# Interface substitutions in a nanobody designed against GCN5

The target is a bacterial GCN5 N-acetyltransferase.

Target sequence: MSYQIRPFRPADTQGVVDLIIPIQQGEFGVPVTLQDQPDLLDIENFYQRQGGFWVAEAEGRIIGSIALIRFGTAQAALRKMFVAAPWRGRAHGVGQALLETLLAQARAQGIVEITLGTVEILRAACRFYEKNGFVAVAKADLPPAYPRMAVDTLFYQLRLS

Starting nanobody sequence, numbered sequentially: QVQLQESGGGLVQPGGSLRLSCAASGFTSNDIWMSWVRQAPGEGREWVSVIRHDGEFTYYVDSVKGRFTIARDNVKNTLYLLMDSLKSDDTAVYYCAKVEIRGLFRWTEYWGQGTQVTVSS

Folding the sequences together gives this model.
Amino acid sequence: MSYQIRPFRPADTQGVVDLIIPIQQGEFGVPVTLQDQPDLLDIENFYQRQGGFWVAEAEGRIIGSIALIRFGTAQAALRKMFVAAPWRGRAHGVGQALLETLLAQARAQGIVEITLGTVEILRAACRFYEKNGFVAVAKADLPPAYPRMAVDTLFYQLRLS
Amino acid sequence: QVQLQESGGGLVQPGGSLRLSCAASGFTSNDIWMSWVRQAPGEGREWVSVIRHDGEFTYYVDSVKGRFTIARDNVKNTLYLLMDSLKSDDTAVYYCAKVEIRGLFRWTEYWGQGTQVTVSS
Repeated sequence: MSYQIRPFRPADTQGVVDLIIPIQQGEFGVPVTLQDQPDLLDIENFYQRQGGFWVAEAEGRIIGSIALIRFGTAQAALRKMFVAAPWRGRAHGVGQALLETLLAQARAQGIVEITLGTVEILRAACRFYEKNGFVAVAKADLPPAYPRMAVDTLFYQLRLS
Repeated sequence: QVQLQESGGGLVQPGGSLRLSCAASGFTSNDIWMSWVRQAPGEGREWVSVIRHDGEFTYYVDSVKGRFTIARDNVKNTLYLLMDSLKSDDTAVYYCAKVEIRGLFRWTEYWGQGTQVTVSS
């Protein structure tokens, strides 16, 4: 099966919401609604002006997402990393392709440090980040300007050379 | 100052219809979206529907899909909720809400006073 990684377009808003909300509420059991995430309703201003937002598209559907948002001169956050359940795993490589796209853009923008937060129950996500060179960091060691989500309990950083 | 005032609530029979309005004044052009939120007696607030600033994206909670329609008139600065096929479970105070962007991941929410909708058998 084939898919394409490309920048978000405003017409993708419904597809991104249809990807992310069911994963957060159904799979993760996190009580986060669309109202709690106004960034999803204006991805152009929240993400694309400050870094980037990419989607994976297959057969006219949005099956993956990832976002980069700058919060310092050379510091950025990784956000909104989601892959639809049928598309997960090494056989498809969607998560890896999304991450590599984000990292290429981060390097091009002069970013030297990427920080992300996640929740403890997402063990597969933690393993994925560790395989890609991210290192766990304590909340107290986060950059002061890092835009932390209240639900996040674990944090990772990647230093870019 | 952003001010929001809801109207159009009332008592209606099951299967009936109501149209809620929310007049917005004093707002800036920084809004992302407007929404309808409801609160039944003894319960927390439940987000019902949202419409983006350009009117081109709408979203509904599953319990109202196909029955409720959100719309906005940016000339009149008015938000609407057309409620059809009302059920007793729709009984609540309905609030209008608006979001304005203040900076990087910073925004302000404004809320109206609410309008009561009662669906009684």

All structures and changes in binding described here are computational predictions, not measurements.

## CDR2 and the surrounding contacts

The first variant combines V50M and R52T in the binder's CDR2, where Val50 rests against target Leu41 and Arg52 hydrogen-bonds to target Thr13. It underperforms the starting design in silico. No reliable binding pose emerges, so the effect of a longer side chain at position 50 cannot be separated from that of losing the arginine.

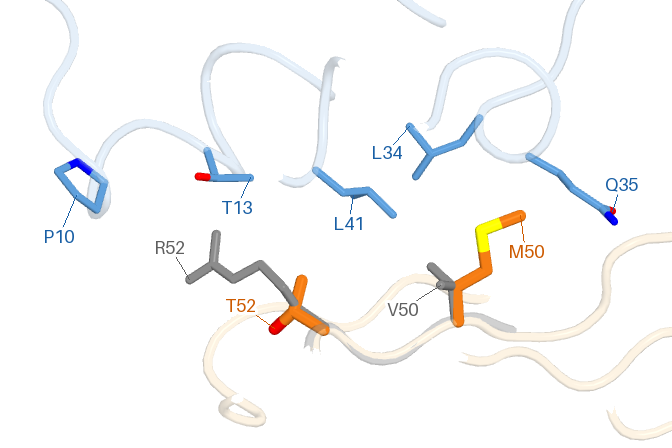
V50M and R52T laid onto the earlier pose, with old side chains in gray, new ones in orange, and target Pro10, Thr13, Leu34, Gln35 and Leu41 in blue. Only one of the repeated predictions is pictured each time, with dashes for its possible hydrogen bonds; only those that persist from model to model count as bonds in the text.

The starting design remains the current lead, and R52Y alone replaces its hydrogen-bond donor to target Thr13 with an aromatic residue. The modelled interaction gets weaker. The variant's placement is uncertain, but a rigid ring may be unable to reproduce the reach and bonding geometry of arginine.

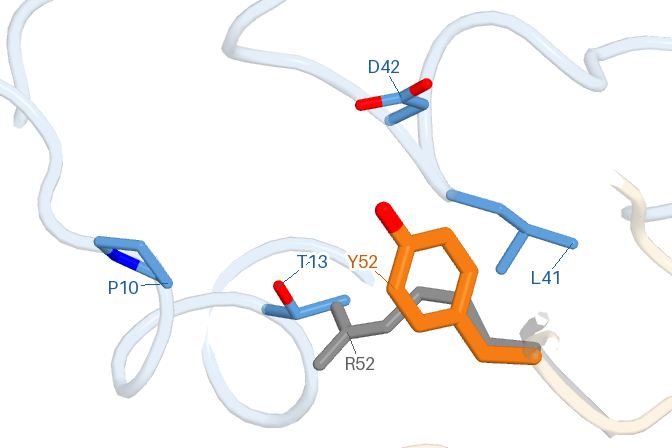
R52Y laid onto the earlier pose, near target Pro10, Thr13, Leu41 and Asp42.

V50M, at the contact with target Leu41, is next paired with W107Y in CDR3, where Trp107 lies against target Pro38 and Phe46. The pair is predicted to weaken binding. Without a dependable structure, the loss cannot be assigned to either the longer methionine or the smaller ring.

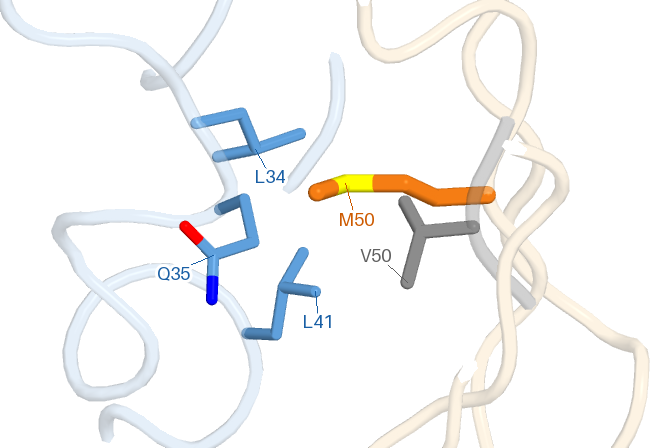
V50M beside target Leu34, Gln35 and Leu41.

R52M exchanges the arginine that bonds to target Thr13 for a flexible, uncharged side chain. This variant underperforms the current lead in silico and has no well-defined pose. Methionine cannot donate a side-chain hydrogen bond, which suggests that length and flexibility alone are insufficient here.

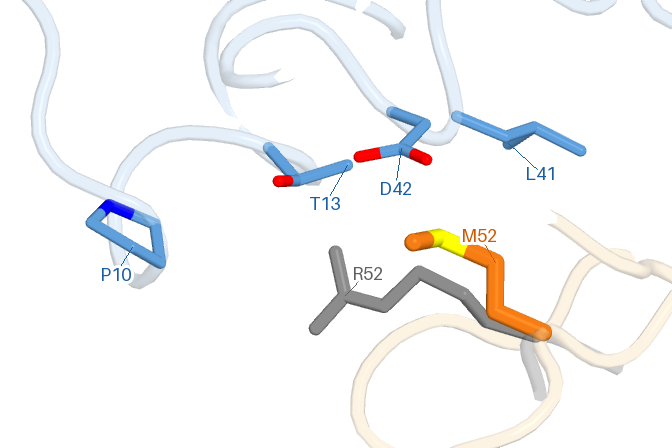
R52M laid onto the earlier pose, with target Pro10, Thr13, Leu41 and Asp42.

Y59R and L104N alter two loops together. Binder Tyr59 in CDR2 covers target Val17 and Leu34, while Leu104 in CDR3 meets target Gln50 and Ile69. Predicted binding weakens, and the new contacts cannot be established. Both substitutions make a packing residue more polar, but either could be responsible.

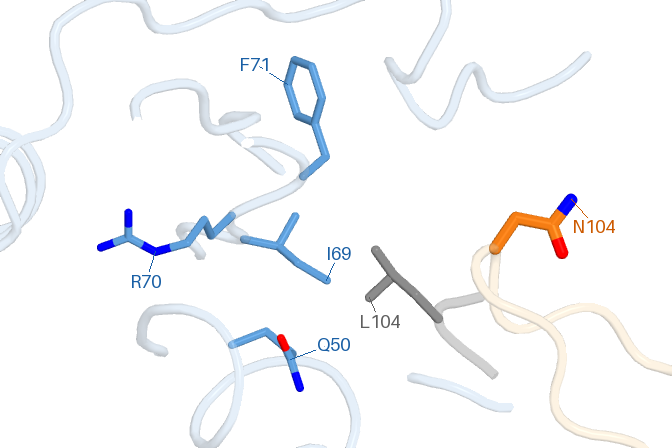
L104N laid onto the earlier pose, near target Gln50, Ile69, Arg70 and Phe71.

Another variant joins I32L, at the CDR1 residue touching target Leu41 and Phe46, with Y59Q, which removes the ring over target Val17 and Leu34. The modelled interaction is weaker, so the current lead is unchanged. Altered branching and lost aromatic surface are both plausible causes, though the pose is too uncertain to support either.

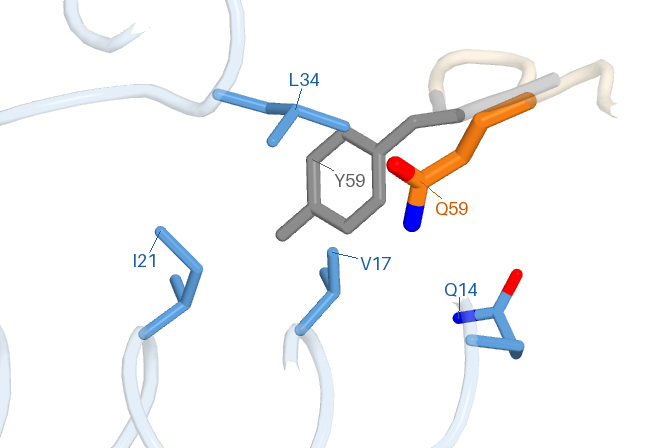
Y59Q among target Gln14, Val17, Ile21 and Leu34.

## The CDR3 loop

R106G removes the side chain of binder Arg106, which has no consistent contact with the target. The variant outperforms the starting design in silico and becomes the current lead. Gly106 only grazes target Pro38, but the nanobody settles differently. Binder Trp47 and Thr58 gain backbone hydrogen bonds to target Gln35 and Gln14, respectively, and Trp47 also reaches target Leu41. Meanwhile, binder Ile32, Val50 and Leu104 lose their respective packing against target Phe46, Leu41 and Gln50. The benefit is probably indirect: glycine may let the loop adopt a better-fitting shape, or simply remove an awkward bulky charge.

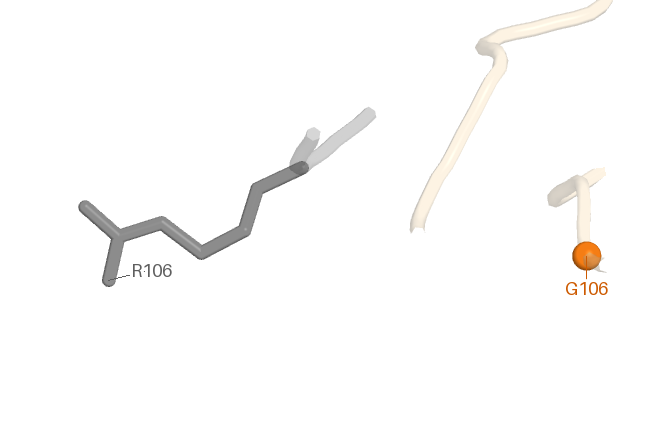
R106G with the old binder laid onto the new pose and no target residue near enough to draw.

With Gly106 in place, I101R puts a positive charge where binder Ile101 contacts target Pro38, Leu41, Asp42 and Phe46. The substitution is predicted to strengthen binding and is carried forward. Arg101 forms a salt bridge with target Asp42 and lies along Asn45 and Phe46. Arginine likely suits this mixed surface because its tip pairs with the carboxylate while its stem can still pack. The pose shifts again, bringing binder Ile32 against target Pro38, Leu41 and Asp42, while the contacts just gained by binder Trp47 and Thr58 disappear.

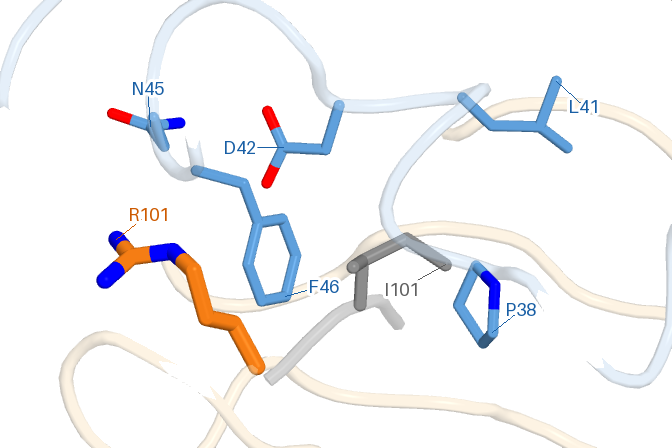
I101R with target Pro38, Leu41, Asp42, Asn45 and Phe46.

## CDR1 and packing across the loops

I32L and F57L place leucine at two hydrophobic positions. Binder Ile32 now touches target Pro38, Leu41, Asp42 and Phe46, and Phe57 in CDR2 spans target Thr13, Gln14, Leu34 and Leu41. The modelled interaction gets much weaker, and the pair is dropped. No trustworthy pose is obtained. Since both positions stay nonpolar, side-chain shape or size probably matters at one or both.

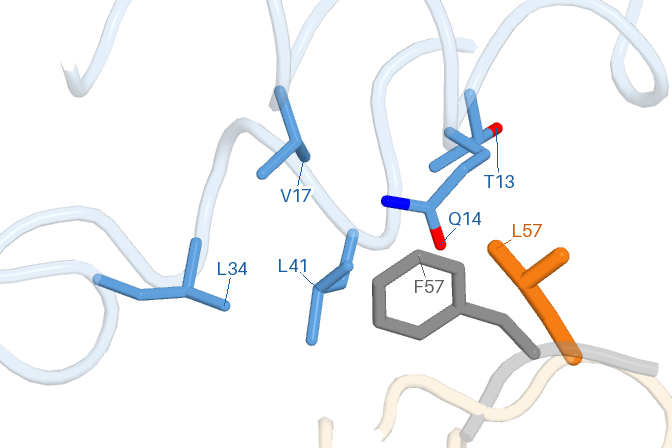
F57L among target Thr13, Gln14, Val17, Leu34 and Leu41.

W33G deletes the CDR1 indole that sits against target Gln35, Pro38 and Leu41, and the accompanying L104Q replaces a CDR3 leucine that, in the current lead, touches target Gln50. This variant outperforms in silico, and both substitutions enter the current lead. Gly33 makes no lasting contact, whereas Gln104 stays against target Gln50 and adds a hydrogen bond to the backbone of target Arg70. Binder Tyr59 also regains its packing with target Val17 and Leu34. The new bond may help, as may the room left by tryptophan, but neither substitution is tested alone.

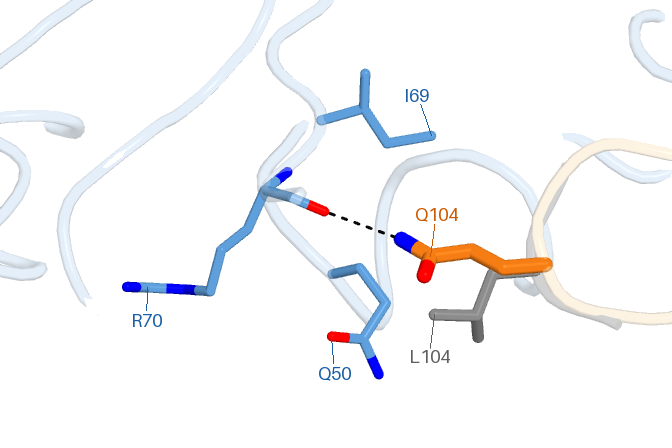
L104Q beside target Gln50, Ile69 and Arg70.

## Aromatic and charged residues of CDR2 and CDR3

F105I replaces the CDR3 ring that contacts target Ile69, Phe71 and Pro147. The substitution is predicted to weaken binding and is not kept. Ile105 still meets target Ile69 and Pro147 but no longer reaches Phe71, suggesting that this patch favors a larger, aromatic partner. A new hydrogen bond from binder Ser35 to target Gln35 and added packing between binder Phe57 and target Val17 do not compensate.

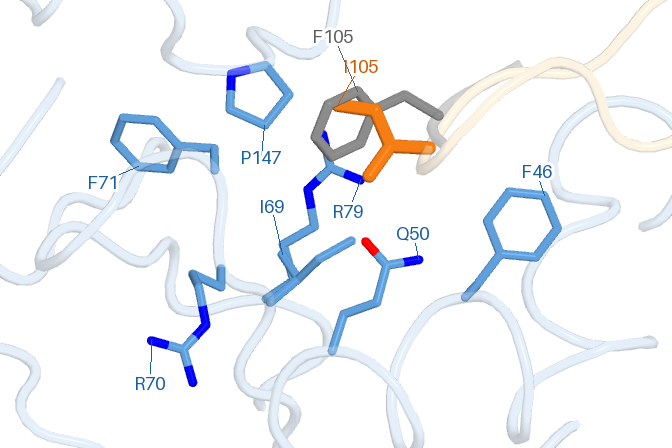
F105I with surrounding target residues, including Phe46, Ile69, Phe71 and Pro147.

Y59R and W107Y are now combined, changing the binder tyrosine over target Val17 and Leu34 and the tryptophan against target Pro38 and Phe46. Predicted binding is about the same, and the current lead stands. Arg59 keeps target Val17, gives up Leu34 and forms a salt bridge with Asp18. Tyr107 retains both of the tryptophan's partners and adds target Asp39 and Asp42, hydrogen-bonding to the latter. Elsewhere, binder Phe57 and Phe105 gain packing while Ile32 and Trp47 lose some. The gains and losses may cancel, particularly as new polar contacts carry the cost of displacing water.

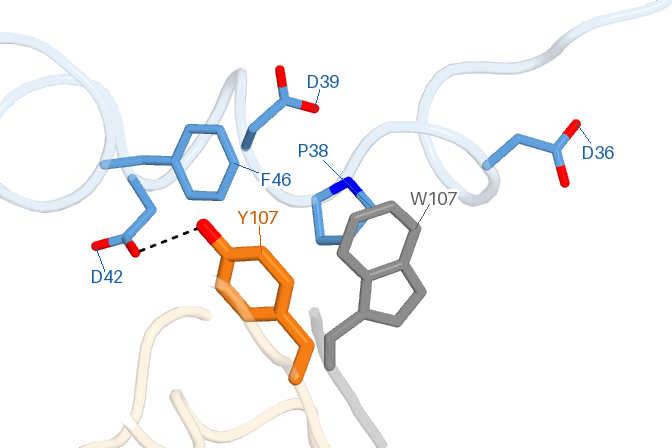
W107Y near target Asp36, Pro38, Asp39, Asp42 and Phe46.

R52A truncates binder Arg52, which in the current lead hydrogen-bonds to target Thr13 and the backbone of Pro10 and leans on Leu41. The variant underperforms by a wide margin in silico. Ala52 has no stable target contact, and binder Trp47 loses target Leu34, although binder Phe57 picks up Val17. A methyl group presumably cannot replace either the hydrogen bonds or the packing of arginine, consistent with the other substitutions at this position.

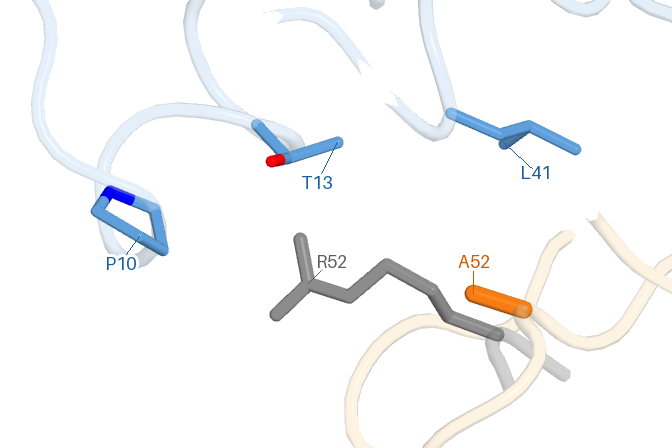
R52A with target Pro10, Thr13 and Leu41.

E109T removes a negative charge from CDR3, where binder Glu109 only brushes target Gln35. The modelled interaction is essentially unchanged, and the current lead keeps glutamate. Thr109 makes no persistent contact, so this peripheral position appears to contribute little.

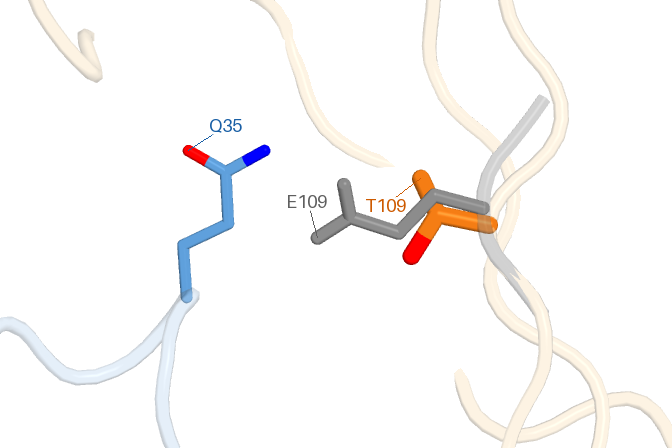
E109T near target Gln35.

F57L and F105I together make two aromatic residues aliphatic. Binder Phe57 lies across target Thr13, Gln14, Leu34 and Leu41, and Phe105 meets target Ile69, Phe71 and Pro147. The pair is predicted to weaken binding greatly. Leu57 retains only target Thr13, and Ile105 again loses target Phe71. The hydrogen bonds from binder Arg52 to target Thr13 and from binder Gln104 to target Arg70 vanish, as does the contact of binder Ile32 with target Asp42. Binder Trp47 gains target Thr33, but binder Glu109 comes close to the like charge of target Asp36. The loss exceeds that of F105I alone, implying that F57L adds to it, perhaps because the ring helps seat the wider interface.

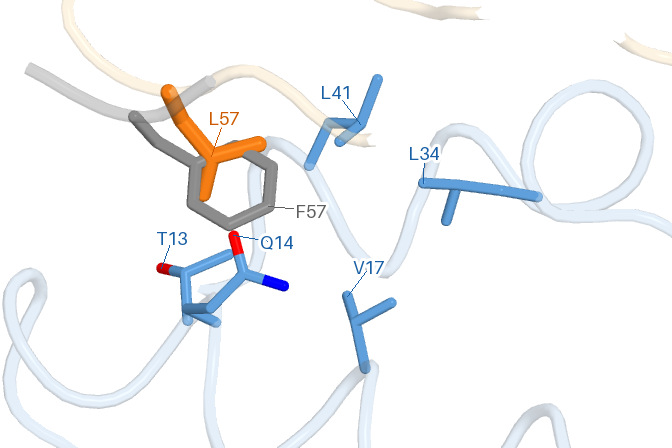
F57L with target Thr13, Gln14, Val17, Leu34 and Leu41.

## The whole interface

The highest-ranked design carries W33G, I101R, L104Q and R106G. It far outperforms the starting design in silico, and its interface is predicted with confidence.

Final nanobody sequence: QVQLQESGGGLVQPGGSLRLSCAASGFTSNDIGMSWVRQAPGEGREWVSVIRHDGEFTYYVDSVKGRFTIARDNVKNTLYLLMDSLKSDDTAVYYCAKVERRGQFGWTEYWGQGTQVTVSS

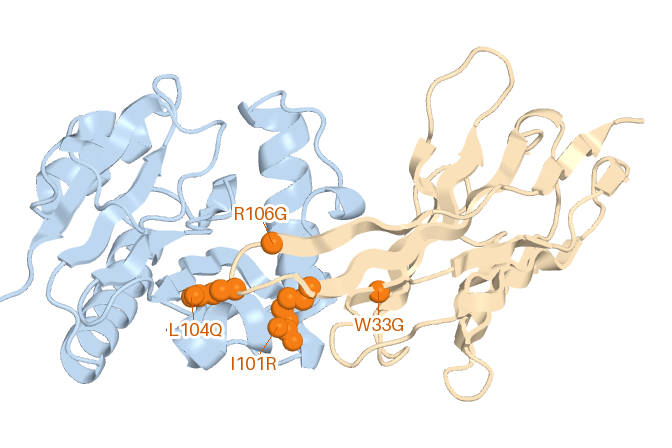
The final complex, with the target in pale blue, the binder in pale orange and side chains that differ from the start as orange spheres.

In CDR2, the predictions favor arginine at position 52, long enough to hydrogen-bond to target Pro10 and Thr13, and phenylalanine at 57, spanning the target helices that carry Thr13 and Leu41. In CDR3, they favor arginine at 101 opposite target Asp42, an aromatic ring at 105 against target Ile69, Phe71 and Pro147, and glycine at 106. Glutamine at 104, which bonds to the target backbone, and glycine at 33 are supported only as a pair.

Binder Ile32 and Trp107 cover target Pro38 and Phe46, while binder Trp47 and Tyr59 cover target Leu34, although no variant isolates their contributions. In the final design, the model tolerates Arg59 together with Tyr107, and separately Thr109, without a gain. The predictions argue against replacing binder Arg52 or trading the rings at 57 and 105 for smaller aliphatic side chains. Met50 and Leu32 also warrant caution, as each appears only in paired variants with weaker predicted binding.